# A minibinder for a Giardia HMG box protein

A phenylalanine, the second of an adjacent pair on a target helix, offers its aromatic ring amid a site rich in lysine and arginine. The target is an HMG box domain-containing protein from Giardia intestinalis, and the binder is a helical protein of 91 residues. All structures and binding effects described here are predicted by computation, and none has been measured.

Target sequence: MTRQKDLKSKPVKPLTAFFIYFKEQSVGMTEKSTIEKGRILGQKWKELSDKERQHYYDIYEKNMKAYSTDIANWYHAHPEDKIADEEKAMNAKHKNKAKQNIAREKEVAMFFAIGHMRKHAMLTGDTLEYNEKLAKILKSRFYMLSDADKHVWEKFWHKMDPTKQEEIISLYKSWKGIKSSTK

Starting binder: MRRRRARAAFRLLLNGDSEEAEELLEIFVDALERGDEELAEAILEELVERGYIDPNDPGELESVFDFVDLRVARRAYNVFRRVEERVARRR

Here is the predicted structure of the unmutated complex.
Amino acid sequence: MTRQKDLKSKPVKPLTAFFIYFKEQSVGMTEKSTIEKGRILGQKWKELSDKERQHYYDIYEKNMKAYSTDIANWYHAHPEDKIADEEKAMNAKHKNKAKQNIAREKEVAMFFAIGHMRKHAMLTGDTLEYNEKLAKILKSRFYMLSDADKHVWEKFWHKMDPTKQEEIISLYKSWKGIKSSTK
Amino acid sequence: MRRRRARAAFRLLLNGDSEEAEELLEIFVDALERGDEELAEAILEELVERGYIDPNDPGELESVFDFVDLRVARRAYNVFRRVEERVARRR
């Protein structure tokens, strides 16, 4: 029996279907820059027929089946690696989801607060001014909304023209003194 | 000029020093700048599967906002979220 059946290092996950295609097609493109390859091959991948793309998914799935066997054998021989990887994946999943949710909700809460301060200014005839106490109350009210109501505000924010989103974010940062050039 | 600055910012997310990782990152940043989220997503998925980027703790992703256009940063958030969800479902 050859020593090639013995796993000498932790198995590595196989290439994705798109990247199998990318590497295959890149062979004849030595004169193209990396960006040019990405743009060309990204577009060509989109233009492949379903059957042509399925060829690459079939290769990927075959490679993943082999990897699943190899990683299972590795974990049998190295149970400490299995435990560590499972903990890492669970912690990373919770941490990343929490970070992304916090950042996303923070932007929408800001938008909610600015919208209500603008409505207040319009109803009272006042100029729009930053009021830290009012902003904290309004952000708190956003976080107390039902998931359905939060979703409505989230949809409004994400459908807004990106230039207008930038203006609102810039206004908020200006109010908080986050710009590096401010004195 | 701005392309070099954005690539330098996103490089902070890379684990290790690999020519392949640098090439993939270059394509990723260009796709984000052009608004091609589909390509950016495909490239990020490969970066994650290779272990070059940790989708669950990208480190200083929030700090990248200081060095890139806000639209690029938002696209990156959206793409990261979708890749993380897809990778998690495979587990």

At the outset, the binder's second and third helices lie against the target's Phe18, Phe19 and Phe22, with salt bridges around the edges. Each round makes replacements in the incumbent, the best design so far, and is compared with it.

## Round 1

Ile27Met and Val87Leu together are predicted to improve binding, and both enter the incumbent. In the binder's second helix, Ile27 rests against target Phe22, Thr34 and Gly38; Met27 gives up Gly38 and reaches Phe19. The pose shifts, bringing binder Ile43 onto Phe19 too, while binder Glu20 loses its salt bridge to target Lys23 and Glu23 and Glu45 loosen their contacts. Flexible methionine may fit the aromatic patch better, although Leu87, which has no lasting target contact, cannot be ruled out.

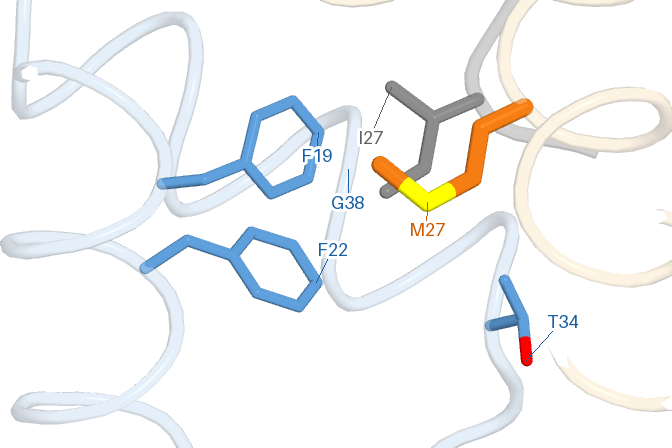
Ile27Met beside target Phe19, Phe22, Thr34 and Gly38, with the old side chain gray, the new one orange and target residues blue. Dashes in these pictures mark polar contacts in a single prediction; the text follows the consensus of the predictions, so the two can differ.

## Round 2

With Glu23Leu, Ala42Gly and Arg50Tyr, the design is a far poorer predicted binder. No reliable pose emerges. In the incumbent, Ala42 sits against target Phe18, while Glu23 grazes target Thr34 and Arg50 grazes Lys13 and Leu15. Glycine removes a methyl group from the interface and may weaken the third helix, but any of the three replacements could be responsible.

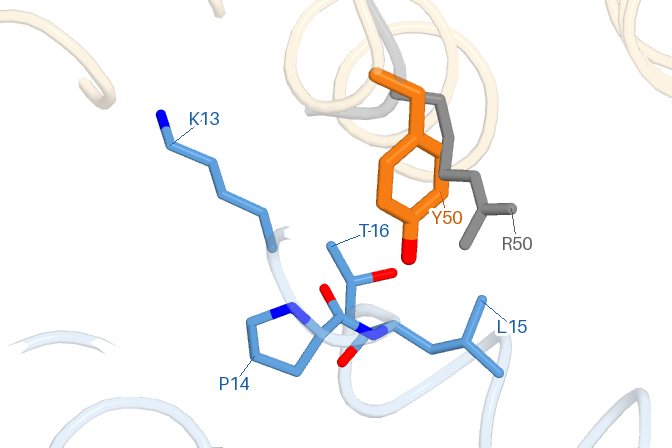
Arg50Tyr, overlaid on the earlier pose, near target Lys13, Pro14, Leu15 and Thr16.

## Round 3

The combination of Glu45Tyr, Glu49Tyr and Glu84Gln scores below the incumbent. Both tyrosines, in the third helix, lie against target Thr16. Tyr49 also meets target Tyr60 and Lys13, with a backbone hydrogen bond to the lysine replacing Glu49's salt bridge. Position 84 stays clear of the target. The added aromatic contact brings no net benefit, perhaps because the rings are awkward to accommodate here.

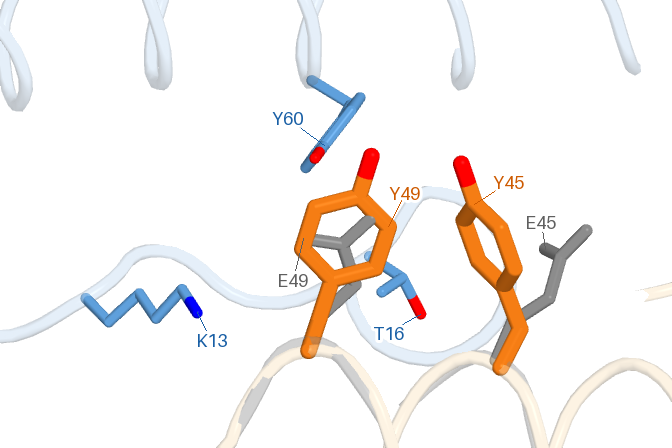
Glu49Tyr and Glu45Tyr near target Lys13, Thr16 and Tyr60, with the old binder overlaid on the new pose.

## Round 4

Asp54Ser is predicted to be helpful and is carried forward. Asp54, in the loop after the binder's third helix, hydrogen-bonds to target Asn96. Serine only brushes that residue and target Ala89, Ala92 and Lys93, and the pose shifts. A small, neutral side chain may let the binder settle more comfortably against this target helix, outweighing the lost bond.

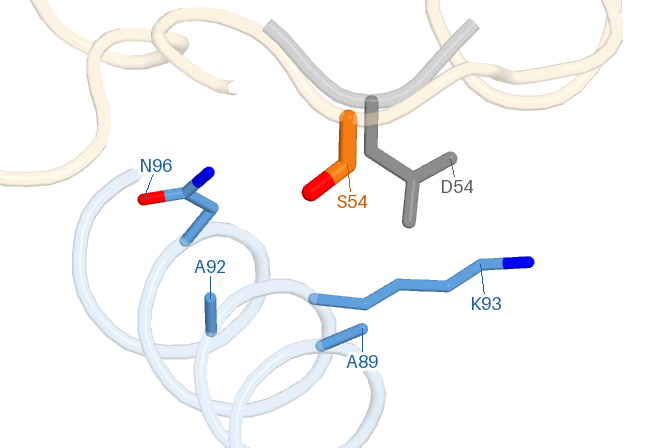
Asp54Ser near target Ala89, Ala92, Lys93 and Asn96, with the old binder overlaid on the new pose.

## Round 5

Arg34Tyr with Glu46Tyr is predicted to impair binding severely. The complex has no dependable pose. Binder Arg34 had lain against target Arg39 despite their like charges. Glu46, in the third helix, had pressed on target Leu15 and Phe19 while hydrogen-bonding to Thr16 and its backbone. A tyrosine ring is unlikely to reproduce that arrangement, though its effect is not separated from that of Tyr34.

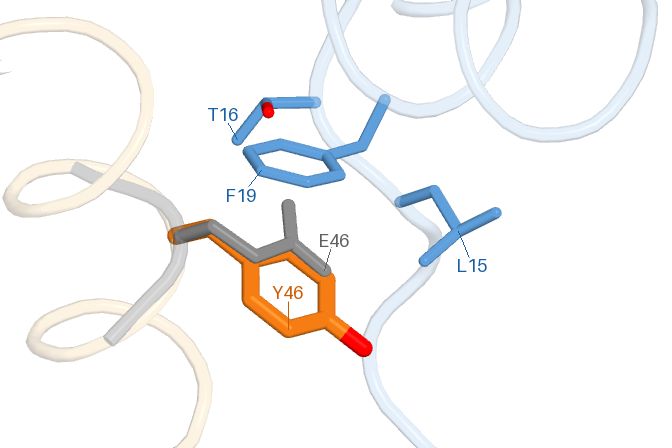
Glu46Tyr, overlaid on the earlier pose, beside target Leu15, Thr16 and Phe19.

## Round 6

Glu23Leu and Glu46Gly give a much poorer predicted binder. Again the pose is uncertain. Binder Glu23 has only a glancing contact with target Thr34 to lose, whereas glycine at 46 removes both the carboxylate that bonds to target Thr16 and the carbons that cover Leu15 and Phe19. That seems the likelier cause, but Leu23 is also present in the unplaced variant of round 2.

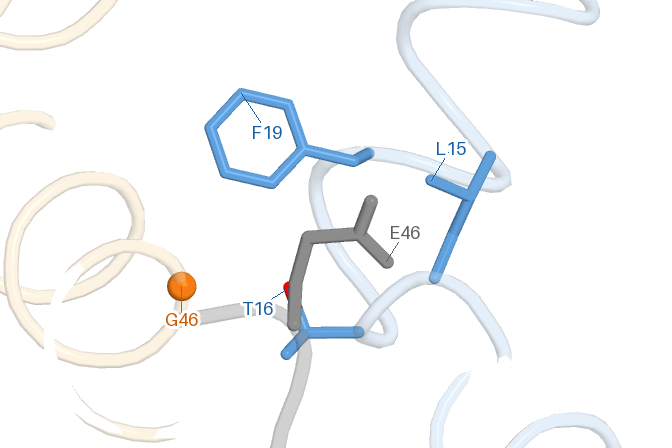
Glu46Gly beside target Leu15, Thr16 and Phe19.

## Round 7

Leu12Arg alone scores far below the incumbent. Leu12, in the binder's first helix, nestles against target Gln100 and Ala103, and arginine keeps no stable contact. The replacement probably both removes a nonpolar fit and brings positive charge toward a target helix that already carries Lys99 and Arg104.

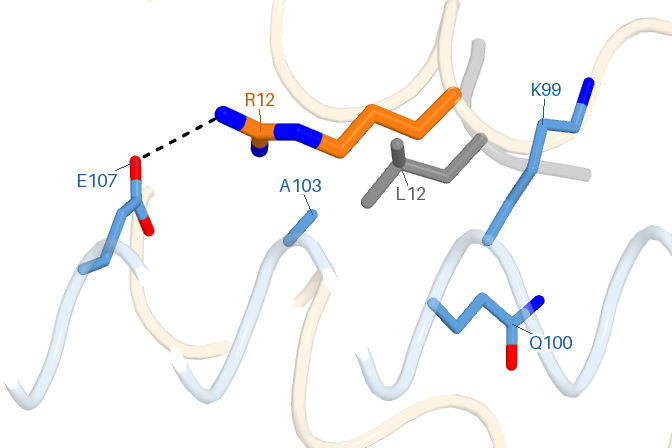
Leu12Arg near target Lys99, Gln100, Ala103 and Glu107.

## Round 8

The pair Glu23Met and Asp30Arg is predicted to be very harmful. No trustworthy pose remains. In the second helix, Asp30 had touched target Ile35 and formed a salt bridge with Arg39, so reversing its charge plausibly turns attraction into repulsion. Yet every variant lacking binder Glu23 has also lost its pose, so that residue may matter more than its faint contact suggests.

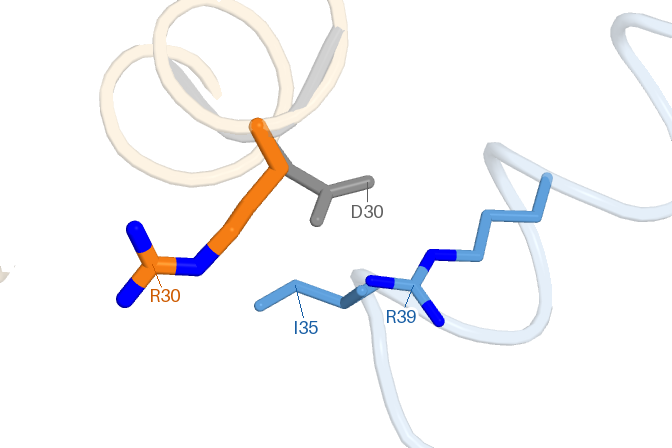
Asp30Arg, overlaid on the earlier pose, beside target Ile35 and Arg39.

## Round 9

Asn56Asp is predicted to impair binding. This binder loop residue skims target Lys93 as asparagine, and Asn96 and Gln100 as aspartate. The new negative charge forms no salt bridge despite the lysines on that target helix, and such light contacts do not explain the decline.

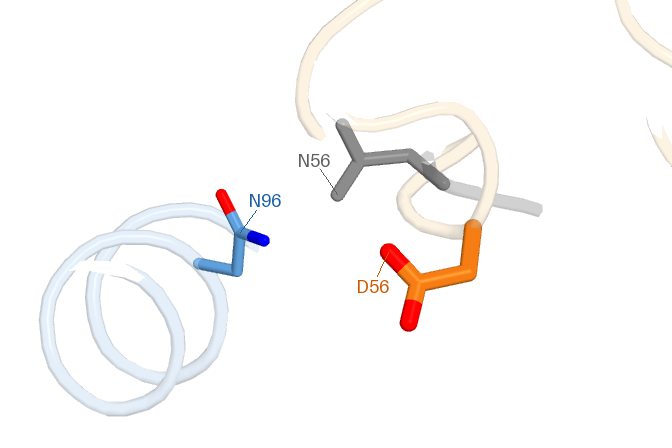
Asn56Asp near target Asn96, with the old binder overlaid on the new pose.

## Round 10

Phe67Glu makes a poorer predicted binder. From the binder's fourth helix, Phe67 lies against target Arg104, Glu107 and His158. Glutamate holds none of these contacts, and the pose moves. A broad ring probably suits these long or flat side chains better than a carboxylate, which Glu107 could repel.

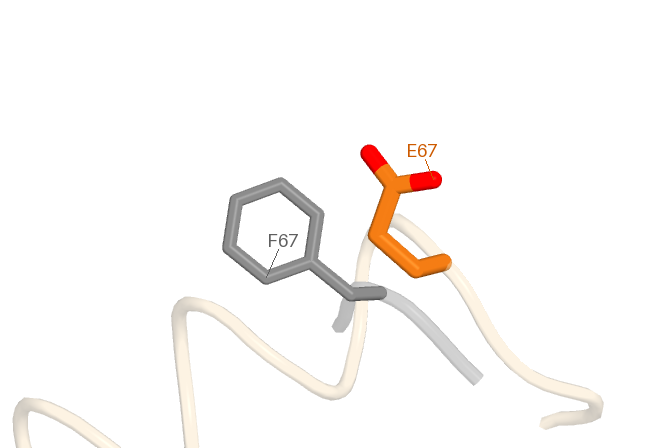
Phe67Glu, with the old binder overlaid on the new pose and no target residue close enough to draw.

## Round 11

Arg2Ser, Arg4Glu and Arg50Gln together are predicted to be harmless, scoring about level with the incumbent, which stays. Binder positions 2 and 4 have no persistent target contact before or after. Gln50 keeps Arg50's hydrogen bonds to the backbone of target Lys13 and Pro14, suggesting that this loop needs a donor but no positive charge. Binder Asn15 gains contact with target Ala92, and Glu49 a backbone hydrogen bond to Lys13, without net benefit.

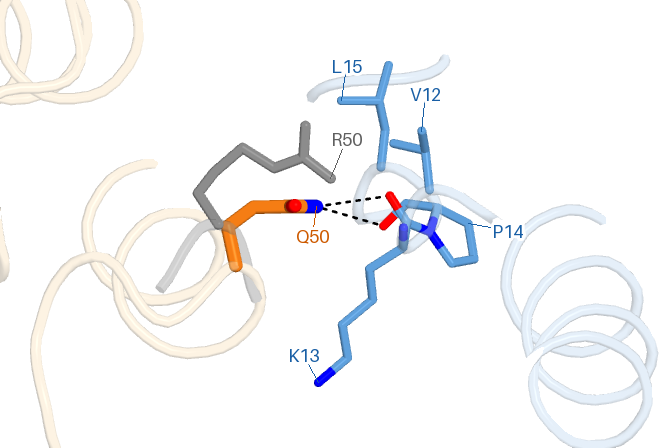
Arg50Gln beside target Val12, Lys13, Pro14 and Leu15.

## Round 12

A design carrying Arg50Trp and Arg90Val scores well below the incumbent, by a large margin. It cannot be placed reliably on the target. Bulky tryptophan is ill suited to repeat Arg50's bonds to the target backbone at Lys13 and Pro14, and short valine may not reach target Tyr60 as Arg90 does from the fifth helix. Either loss could contribute.

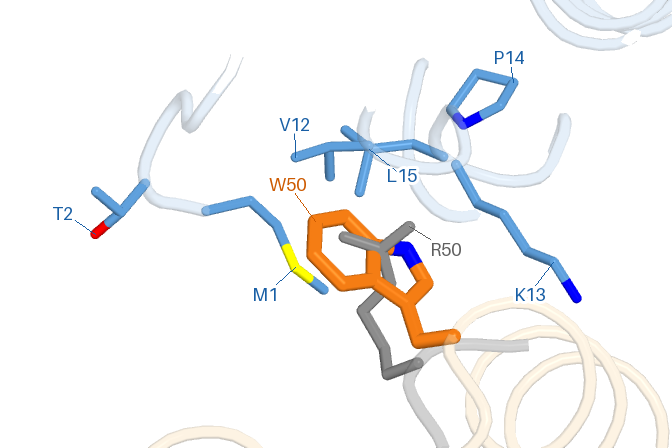
Arg50Trp near target Met1, Thr2 and Val12 through Leu15.

## Round 13

Glu46Leu, Glu49Lys and Phe67Met are predicted to impair binding greatly. The pose is again unresolved. Leucine could cover target Leu15 and Phe19, but its side chain cannot hydrogen-bond to Thr16. Lys49 puts a like charge where Glu49 paired with target Lys13, and Met67 removes the ring that met target Arg104, Glu107 and His158. The individual costs are unknown.

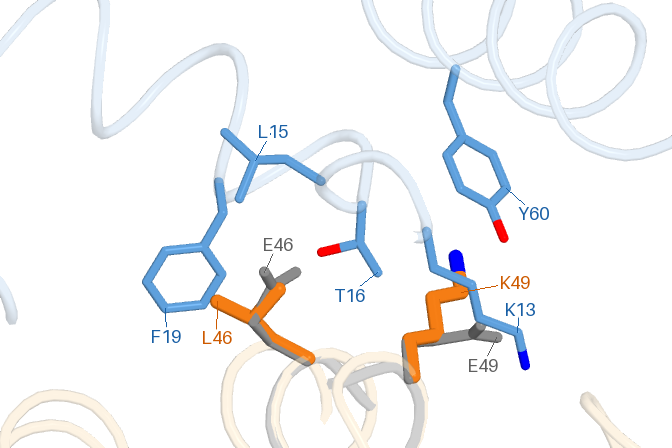
Glu46Leu and Glu49Lys, overlaid on the earlier pose, near target Lys13, Leu15, Thr16, Phe19 and Tyr60.

## Round 14

Glu49Ala, Arg50Gln and Gly59Ser yield a better predicted binder, and all three pass into the incumbent. Ala49 gives up the salt bridge to target Lys13 and only brushes Lys13, Thr16 and Tyr60. Gln50 preserves the bonds to the target backbone, while Ser59, in the fourth helix, makes no regular target contact. Gln50 brought no gain in the company it had in round 11, so alanine or serine may be helping, perhaps by steadying their helices. The contacts alone do not account for the improvement.

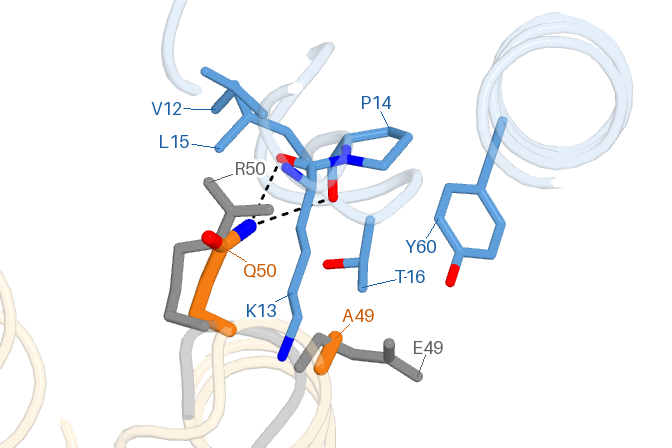
Arg50Gln and Glu49Ala near target Val12 through Thr16 and Tyr60.

## Round 15

Arg2Asn with Leu14Gln is predicted to be harmful. Binder position 2 remains away from the target. Leu14, in the loop after the first helix, lightly touches target Asn96 and Lys99; glutamine loses that touch and the pose shifts. Since round 11 tolerates a change at position 2, the leucine is the likelier loss, possibly because it helps shape the loop.

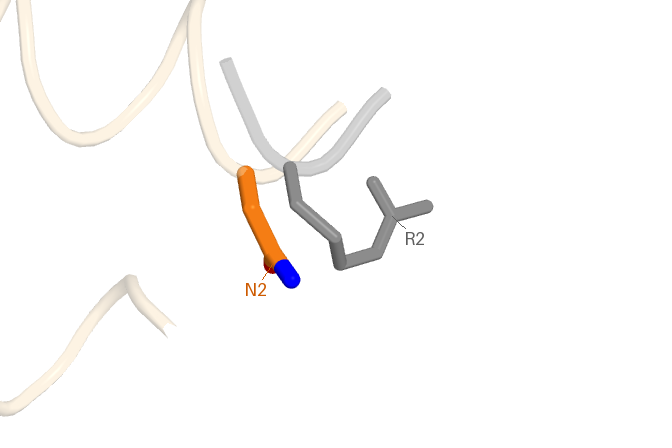
Arg2Asn, with the old binder overlaid on the new pose and no target residue close enough to draw.

## Round 16

Asn15Pro, Gln50Arg and Ser63Val together score far below the incumbent. Proline loses the contact of binder Asn15 with target Ala92 and its hydrogen bond to Asn96. Valine loses the contact of Ser63, in the fourth helix, with target Arg104, and the binder shifts. Arg50 keeps its bonds to the target backbone and served in earlier incumbents, so suspicion falls mainly on the rigid proline and branched valine.

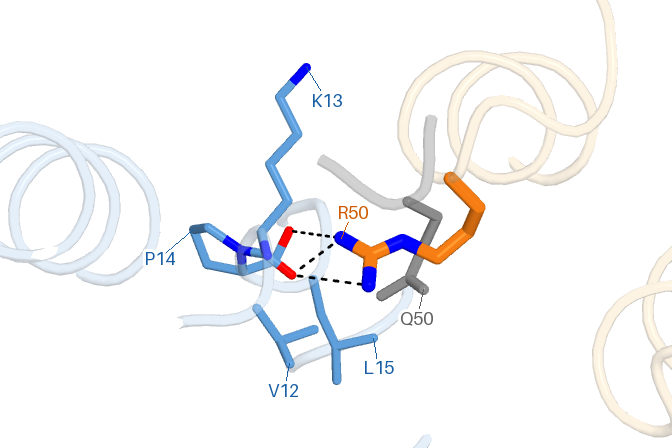
Gln50Arg beside target Val12, Lys13, Pro14 and Leu15.

## Round 17

Asp66Lys leaves predicted binding essentially unchanged and is not adopted. In the fourth helix, Asp66 grazes target His158, while lysine grazes Trp157 and Gln165. Tolerance of either charge suggests a position on the fringe of the interface.

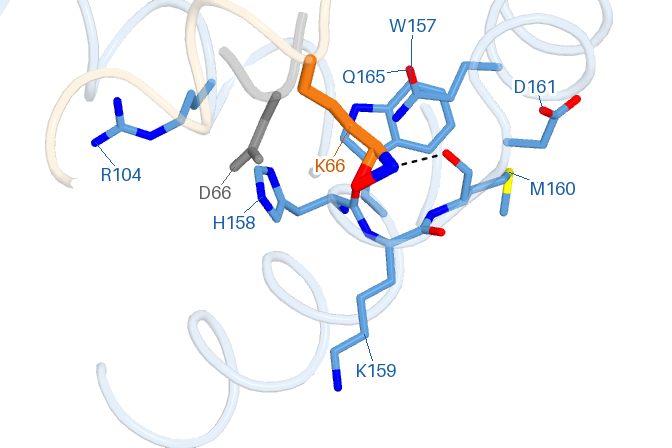
Asp66Lys near target Arg104, Trp157 through Asp161, and Gln165.

## Round 18

Arg34Asp is predicted to impair binding. It converts a like-charge contact with target Arg39 into a salt bridge, and binder Arg5 gains contact with target Ile169, yet these apparent gains do not carry through. Arg34's long side chain may pack usefully against Arg39, which already has binder Asp30 as a partner. Aspartate is also a weaker helix former.

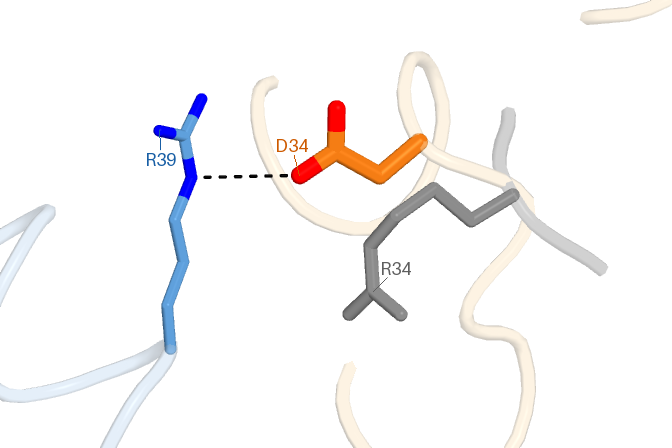
Arg34Asp beside target Arg39.

## The final design

The best design is the incumbent from round 14, carrying Ile27Met, Glu49Ala, Arg50Gln, Asp54Ser, Gly59Ser and Val87Leu. It is a far better predicted binder than the start, with a confidently modelled interface.

Final binder: MRRRRARAAFRLLLNGDSEEAEELLEMFVDALERGDEELAEAILEELVAQGYISPNDPSELESVFDFVDLRVARRAYNVFRRVEERLARRR

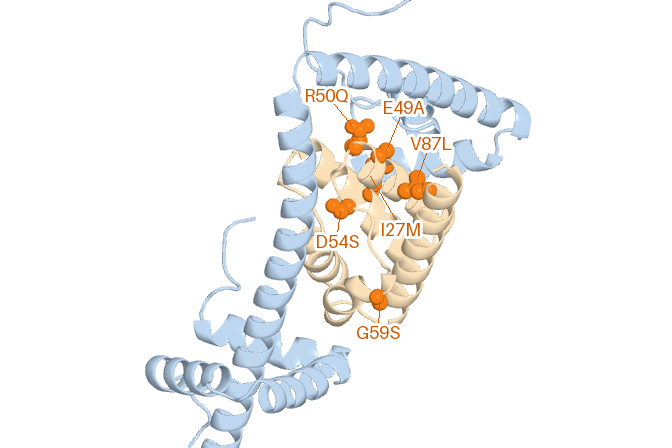
The final complex, with the target pale blue, the binder pale orange and side chains that differ from the start as orange spheres.

## What the target wants

The predictions favor nonpolar cover for the target's phenylalanines: binder Leu24, Met27 and Ile43 on Phe19, Met27 on Phe22, and Leu39 and Ala42 on Phe18. The neighboring target loop is served by Glu46, bonded to Thr16, and by glutamine or arginine at 50, donating to the backbone of Lys13 and Pro14. Every variant that replaces Glu46 or Glu23, or puts a ring at 50, loses its pose, though always with other replacements present.

Around this core, the favored designs keep binder Asp30 and Asp36 paired with target Arg39 and Lys46. Along the target helix from Ala92 to Glu107, they carry uncharged side chains: leucine at 12, asparagine at 15 and 56, serine at 54 and 63, and phenylalanine at 67. Arginine at 12, aspartate at 56 and glutamate at 67 are each predicted to be harmful on their own.

The predictions give no support to adding bulk or charge pairs for their own sake. The design with tyrosines at 45 and 49 and the one with a new salt bridge at 34 both score lower, while small residues at 49 and 54 appear in better predicted binders despite each giving up a polar bond.